# Side-chain changes in a minibinder against PilT

The target was the twitching motility protein PilT from Hyphomicrobiales.

Target sequence: MARLLDTHIFIALVEERFEDLPAAIRQEVESSNHDLYLSVASLWEISIKWRLGKLPLKSGIYDLPNAAKRAGITLLAINEHHALADVDPEPPTRDPFDRILLAQCLVENMKLITIDTALIDHPLSATASRP

Starting binder sequence: SMAAIRRTKRQIRELRREIKELERRRARLKRELAKGRNVKKLKYMIEAAKAFLGAMYIQFLRLQKKLARLEAEAQ

Computed backbone of the complex, before any changes:
Amino acid sequence: MARLLDTHIFIALVEERFEDLPAAIRQEVESSNHDLYLSVASLWEISIKWRLGKLPLKSGIYDLPNAAKRAGITLLAINEHHALADVDPEPPTRDPFDRILLAQCLVENMKLITIDTALIDHPLSATASRP
Amino acid sequence: SMAAIRRTKRQIRELRREIKELERRRARLKRELAKGRNVKKLKYMIEAAKAFLGAMYIQFLRLQKKLARLEAEAQ
């Protein structure tokens, strides 16, 4: 089953802080058993935060799509089914970026790899589904 | 399958070449930076190279694990 990266994990990867992530998360990203995706929603979140000065990306944002491609990560566009999906159980967050990522996981039959402790136990989280 | 093994080996070889090329470019950029010209531009280019290398190192690890799994399954 494919994996969707949350925004923070992708940032850690491109800033060479991947080793700072929890071991369970690193195992999910390093696994060869799953294709990896990055949502366009994550790029949008990064763009907003970077322009607001709240995300100090040393390399800037314009090379991020190509960095994802070189990591073997597929970009996932947002469509109307993602935007209108009704995620059940209700996500325990009001963050619209986290909510659209979970919606994309539901519609596309993916699991979210996330470091957010509020989301880790959600059925769409990759760590919740681990045997 | 033997086809998947050959394809994965090719992917590893190609990625290894790309990593080495980018590592050489980063080394050249660092030598140019030491000369004290174009400091802002060179620092940006070095940081961009680091971002790409970080991504490529993860993919390299994933491909190596995939190859090991495929070879074990073929035995």

All structures were predicted, and the binding outcomes were computed from them, not measured.

## Mutant 1

Changing the binder's alanine 51 to methionine was predicted to help binding greatly. Ala51, on the second helix, had touched only the target's Val14. Methionine kept that contact and also reached Asp63, Leu64 and Ala67, suggesting that its long, flexible side chain filled a largely nonpolar hollow. This mutant became the reference, the design on which further changes were made and judged.

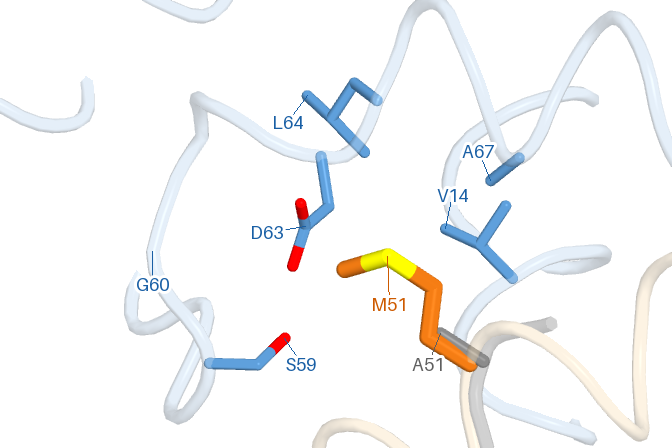
Alanine 51 (gray) to methionine (orange), with target residues including Val14, Asp63, Leu64 and Ala67 in blue. In every panel, a dashed line is a polar contact in that particular model; the text counts only contacts that most of the models share.

## Mutant 2

Changing arginine 69 to asparagine made little difference to predicted complex formation. Late in the second helix, Arg69 had hydrogen-bonded to the target's Ser32 and Asn33. Asparagine retained a bond to Ser32, which may have been enough. The reference kept arginine.

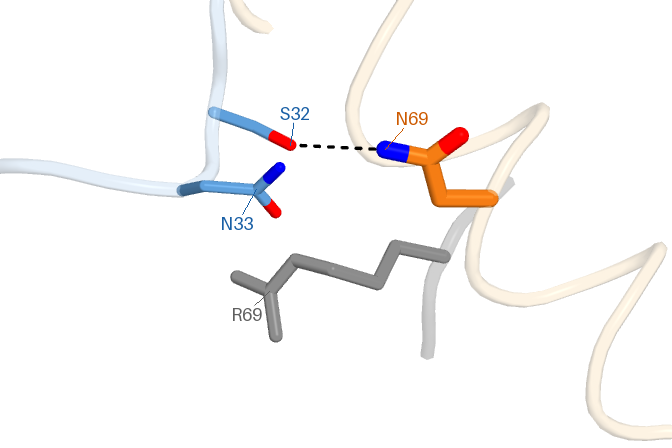
Arginine 69 to asparagine, beside target Ser32 and Asn33.

## Mutant 3

The alanine 55 to phenylalanine mutant showed essentially unchanged binding in the prediction. Ala55 had rested against the target's Ala67, Arg70 and Ala71. The ring exchanged Arg70 for target Phe10, Leu13 and Val14, but the binder's Met51 lost target Asp63 and its Ile58 lost Leu13. Gains and losses may have cancelled, and alanine stayed.

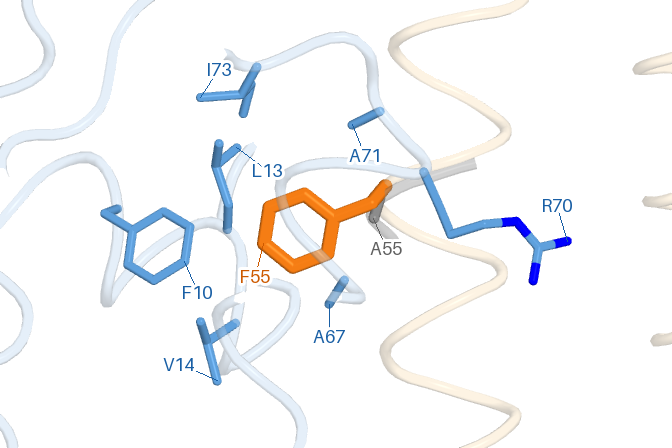
Alanine 55 to phenylalanine, among target Phe10, Leu13, Val14, Ala67 and Ala71.

## Mutant 4

With tyrosine 44 changed to arginine, the binder's affinity was expected to hold steady. Tyr44, early in the second helix, had leaned on the target's Ser59, whereas arginine found no lasting partner. The tyrosine contact apparently contributed little. The change was not kept.

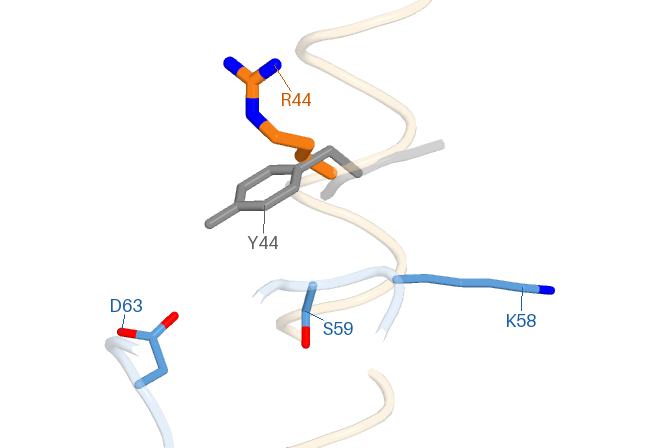
Tyrosine 44 to arginine, near target Lys58, Ser59 and Asp63.

## Mutant 5

Modelling alanine 55 to glutamate suggested far poorer binding. The mutant could not be placed reliably on the target, so its contacts were unknown. Since bulky phenylalanine had been tolerated, the likelier problem was burying a charge beside the target's Ala67 and Ala71. The reference stood.

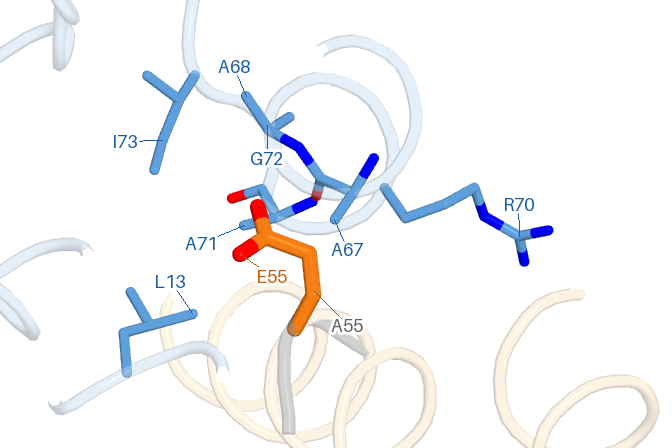
Alanine 55 to glutamate, laid onto the reference pose near target Leu13, Ala67, Arg70 and Ala71.

## Mutant 6

Together, arginine 62 to aspartate and arginine 69 to leucine were a large predicted setback. Arg62 had hydrogen-bonded to the target backbone at Val29, Ser31 and His34, and Arg69 to target Ser32 and Asn33. No dependable bound arrangement emerged for the mutant. Neither new side chain could donate such bonds, a plausible cause, although the blame could not be apportioned. Both arginines stayed.

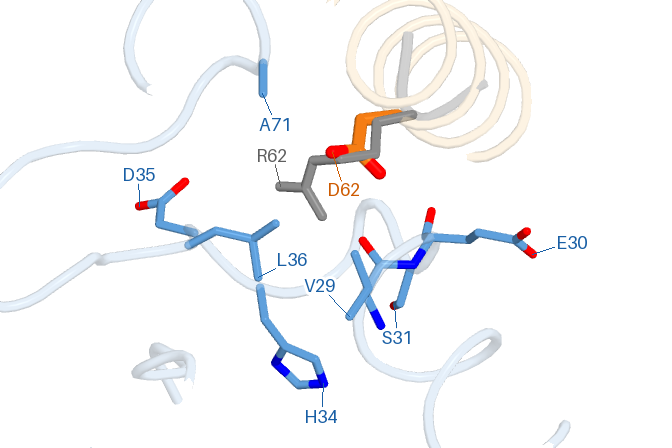
Arginine 62 to aspartate, laid onto the reference pose near target Val29, Glu30, Ser31 and His34.

## Mutant 7

The glutamate 47 to glycine change was predicted to help binding. Glu47 had lain against the target's Lys58 and Ser59, while glycine only grazed Ser59. Farther along the second helix, Tyr57 gained contact with target Glu16, and Leu61 with target Phe18. Removing the side chain perhaps let the helix settle more closely. This mutant became the reference.

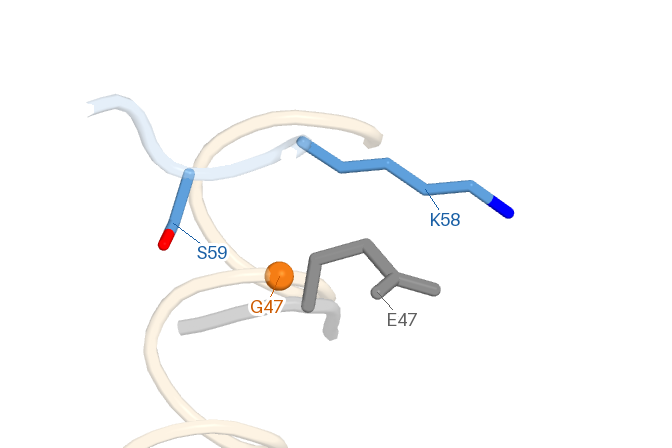
Glutamate 47 to glycine, beside target Lys58 and Ser59.

## Mutant 8

For phenylalanine 52 to glutamate, the computed consequence was a loss of binding. The ring had spread across Asp63, Asn66, Ala67 and Arg70 on a target helix, and glutamate held none of these contacts steadily. This surface seemed to prefer a broad nonpolar partner, despite its charged residues. Phenylalanine was retained.

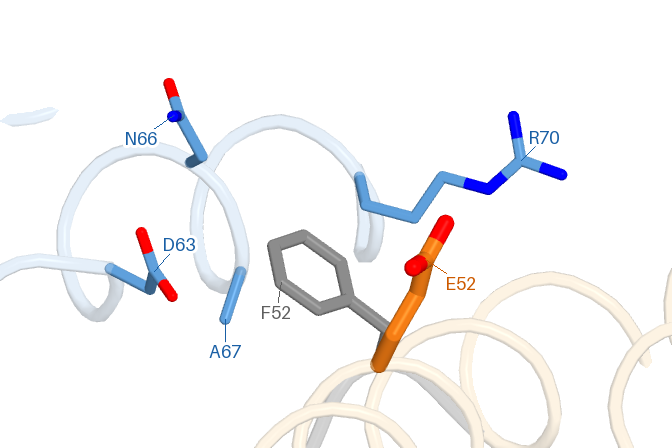
Phenylalanine 52 to glutamate, facing target Asp63, Asn66, Ala67 and Arg70.

## Mutant 9

The lysine 50 to asparagine mutant showed reduced binding in the model. Lys50 had touched Glu15 and Glu16 of the target, and asparagine reached only Glu16. The binder's Tyr57 and Leu61 also lost their recently gained contacts, so the cost may have lain in how the helix was seated. The change was dropped.

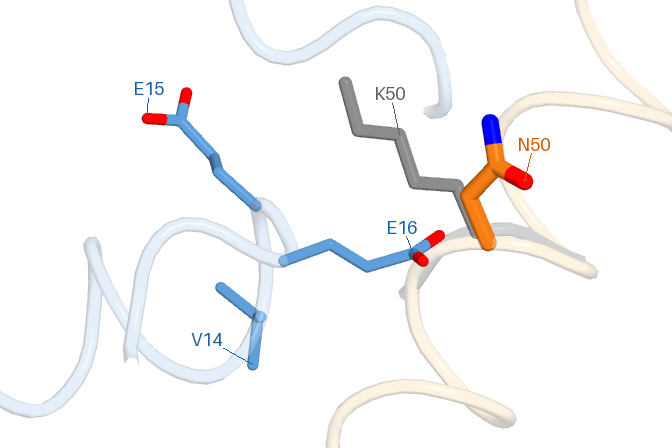
Lysine 50 to asparagine, near target Val14, Glu15 and Glu16.

## Mutant 10

With glycine 47 changed to threonine, affinity was expected to fall sharply. Threonine restored contact with the target's Lys58 and Ser59, but the binder's Met51 lost target Leu64, and its Arg26 lost a salt bridge to target Glu16. Like glutamate before it, the branched side chain probably held the helix away from this loop. Glycine stayed.

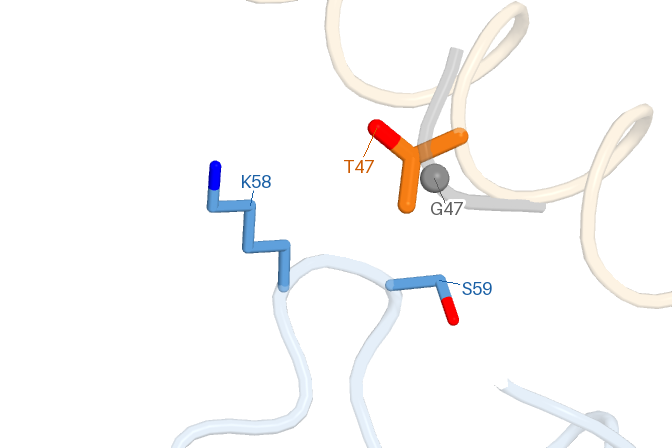
Glycine 47 to threonine, beside target Lys58 and Ser59.

## Mutant 11

Modelling arginine 69 to isoleucine suggested poorer binding. Hydrogen bonds to the target's Ser32 and Asn33 gave way to glancing contact. Given that asparagine had been tolerated, hydrogen bonding appeared to matter more here than positive charge. The reference was unchanged.

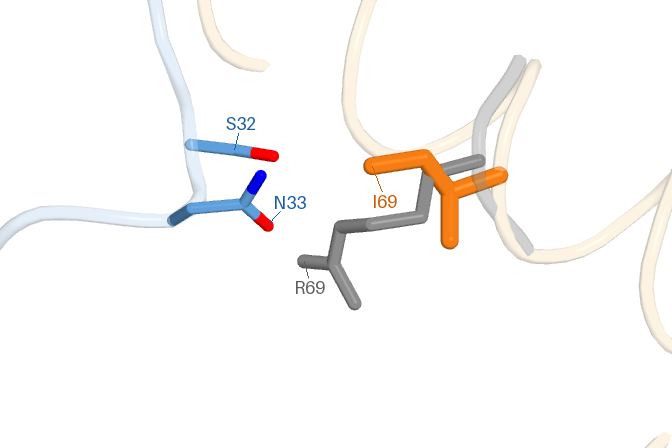
Arginine 69 to isoleucine, beside target Ser32 and Asn33.

## Mutant 12

Tyrosine 44 to arginine, now in the reference carrying Gly47, was a neutral change by prediction. Where tyrosine had rested on the target's Ser59, arginine merely brushed Lys58 and Ser59, again suggesting a peripheral position. Tyrosine remained.

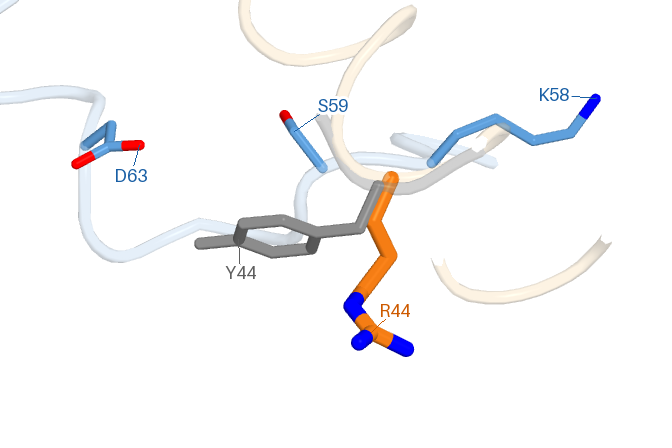
Tyrosine 44 to arginine, with target Lys58, Ser59 and Asp63.

## Mutant 13

The lysine 50 to glycine change was predicted to help binding. Lysine's contacts with the target's Glu15 and Glu16 were replaced by a faint touch on Val14 and Glu16. Meanwhile, the binder's Tyr57 moved from target Glu16 to a hydrogen bond with Glu19. Having no side chain may have allowed a fit that merely shortening it to asparagine had not. This mutant became the reference.

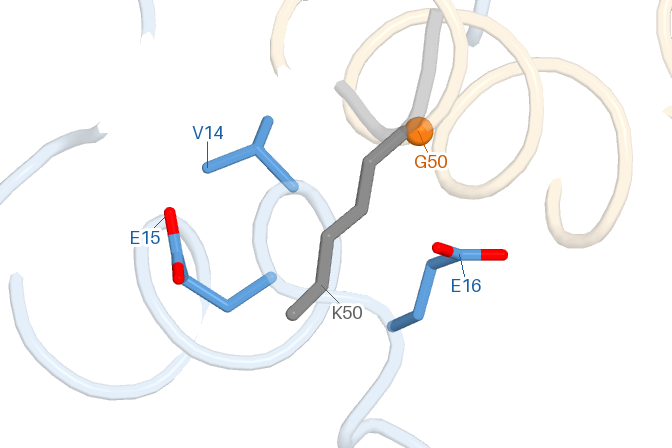
Lysine 50 to glycine, near target Val14, Glu15 and Glu16.

## Mutant 14

Alanine 48 to arginine, combined with isoleucine 58 to leucine, brought a gain in predicted complex formation. Ala48 had scarcely reached the target, whereas arginine formed a salt bridge with its Asp63. At position 58, leucine kept target Leu13 but traded Phe18 and Ala71 for Val29 and Glu30. The binder's Tyr57 lost its bond to target Glu19. Charge pairing, repacking or both could have supplied the benefit, and both changes entered the reference.

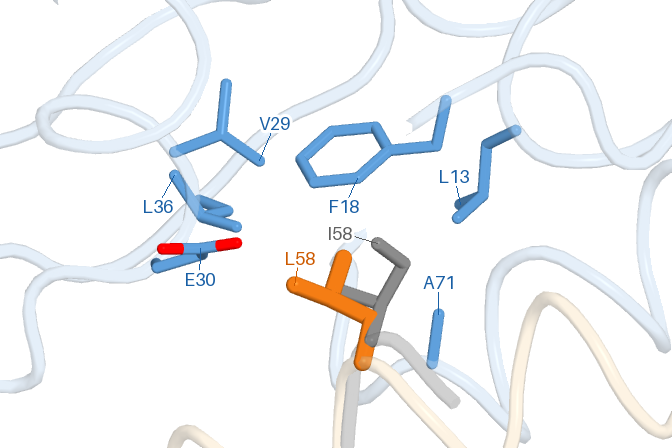
Isoleucine 58 to leucine, among target Leu13, Phe18, Val29, Glu30 and Ala71.

## Mutant 15

The arginine 26 to lysine mutant showed about the same computed binding. From the binder's first helix, either residue formed a salt bridge with the target's Glu16, so a positive charge on a long side chain seemed sufficient. Arginine stayed.

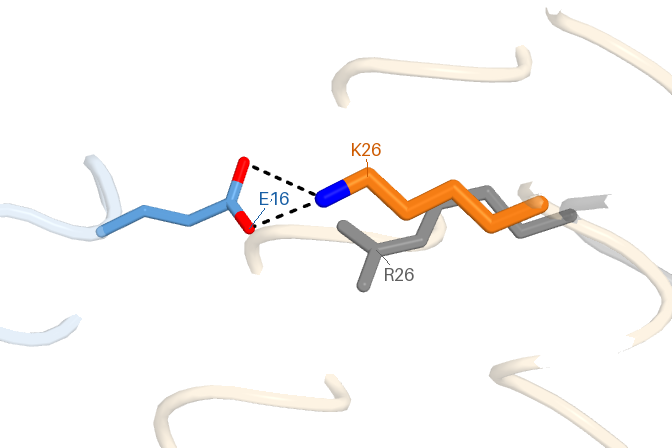
Arginine 26 to lysine, opposite target Glu16.

## Mutant 16

With tyrosine 44 changed to arginine and phenylalanine 52 to valine, affinity was expected to drop steeply. Arg44 only skimmed the target's Lys58 and Ser59, and valine reduced the phenylalanine's broad footprint to marginal contact with target Asn66 and Arg70. Because the change at 44 had twice been neutral alone, losing Phe52 was the probable cause. Neither change was kept.

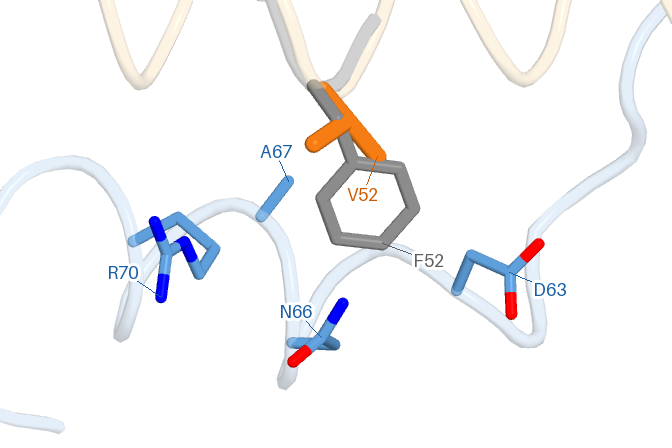
Phenylalanine 52 to valine, facing target Asp63, Asn66, Ala67 and Arg70.

## Mutant 17

Modelling glycine 54 to isoleucine suggested much poorer binding. Glycine had lightly touched the target's Leu13, and isoleucine pressed on Glu16 instead. The binder's Met51 and Ala55 lost target Leu64 and Ala67, respectively, and its Lys65 lost a salt bridge to target Glu30. Bulk in the middle of the helix probably wedged the surfaces apart. Glycine was retained.

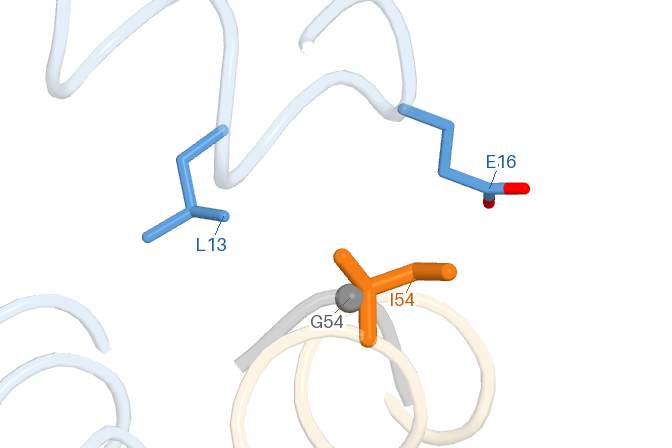
Glycine 54 to isoleucine, near target Leu13 and Glu16.

## Mutant 18

Tyrosine 44 to threonine with methionine 51 to glutamate was a large predicted setback. Threonine preserved the contact with target Ser59. Glutamate kept target Val14 and hydrogen-bonded to Ser59, but gave up Asp63, Leu64 and Ala67. A negative charge in a nonpolar hollow bordered by aspartate was the likelier cause, though neither change was tested alone. The reference stood.

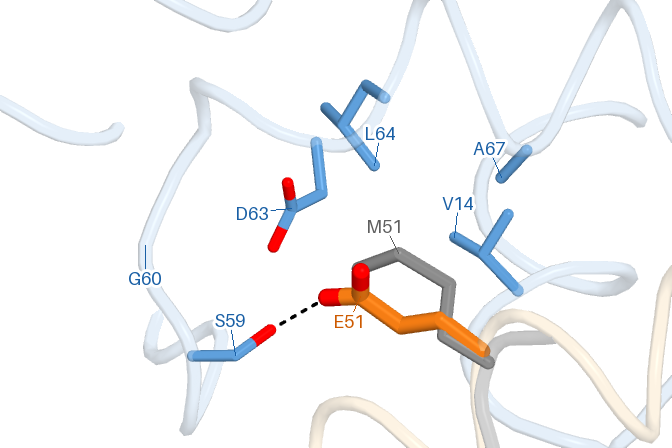
Methionine 51 to glutamate, among target Val14, Ser59, Asp63, Leu64 and Ala67.

## Mutant 19

The arginine 48 to phenylalanine change was predicted to hurt binding. The ring still lay against the target's Asp63 but could not replace the salt bridge, implying that charge pairing mattered beyond simple contact. Arginine stayed.

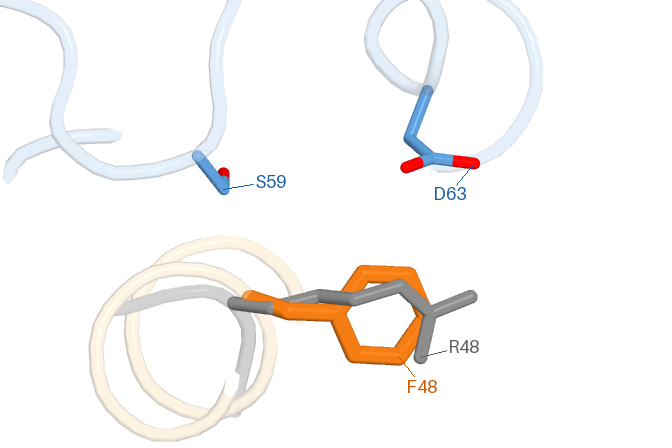
Arginine 48 to phenylalanine, beside target Ser59 and Asp63.

## The best design

Mutant 14 was the best overall, with far better predicted binding than the start. It carried glutamate 47 to glycine, alanine 48 to arginine, lysine 50 to glycine, alanine 51 to methionine and isoleucine 58 to leucine.

Final binder sequence: SMAAIRRTKRQIRELRREIKELERRRARLKRELAKGRNVKKLKYMIGRAGMFLGAMYLQFLRLQKKLARLEAEAQ

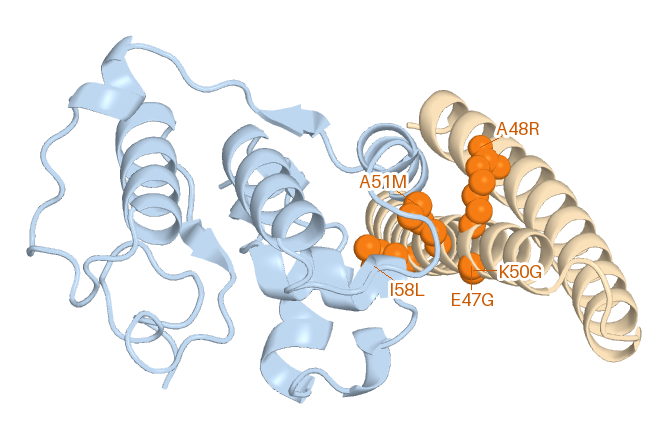
The final complex, with the target pale blue, the binder pale orange and the side chains that differ from the start as orange spheres.

## What PilT wanted from a binder

The predictions favored a nonpolar core on the binder's second helix: a long, flexible Met51 reaching target Val14, Leu64 and Ala67, a broad Phe52 across the target helix, and an aliphatic residue at 58 against target Leu13. Position 55 accepted alanine or phenylalanine. Beside this core, glycine fared best of the residues tried at 47, 50 and 54, probably by allowing close approach.

Around the core, they favored positive side chains at 48 and 26, paired with target Asp63 and Glu16, and hydrogen-bond donors at 62 and 69, facing the target stretch from Val29 to His34. The case for Arg62 rested on its contacts and a double mutant. Position 44 seemed to matter little.

The predictions argued against acidic residues at 51, 52 or 55, a small side chain at 52, nonpolar replacements for the arginines at 48 or 69, and branched side chains at 47 or 54.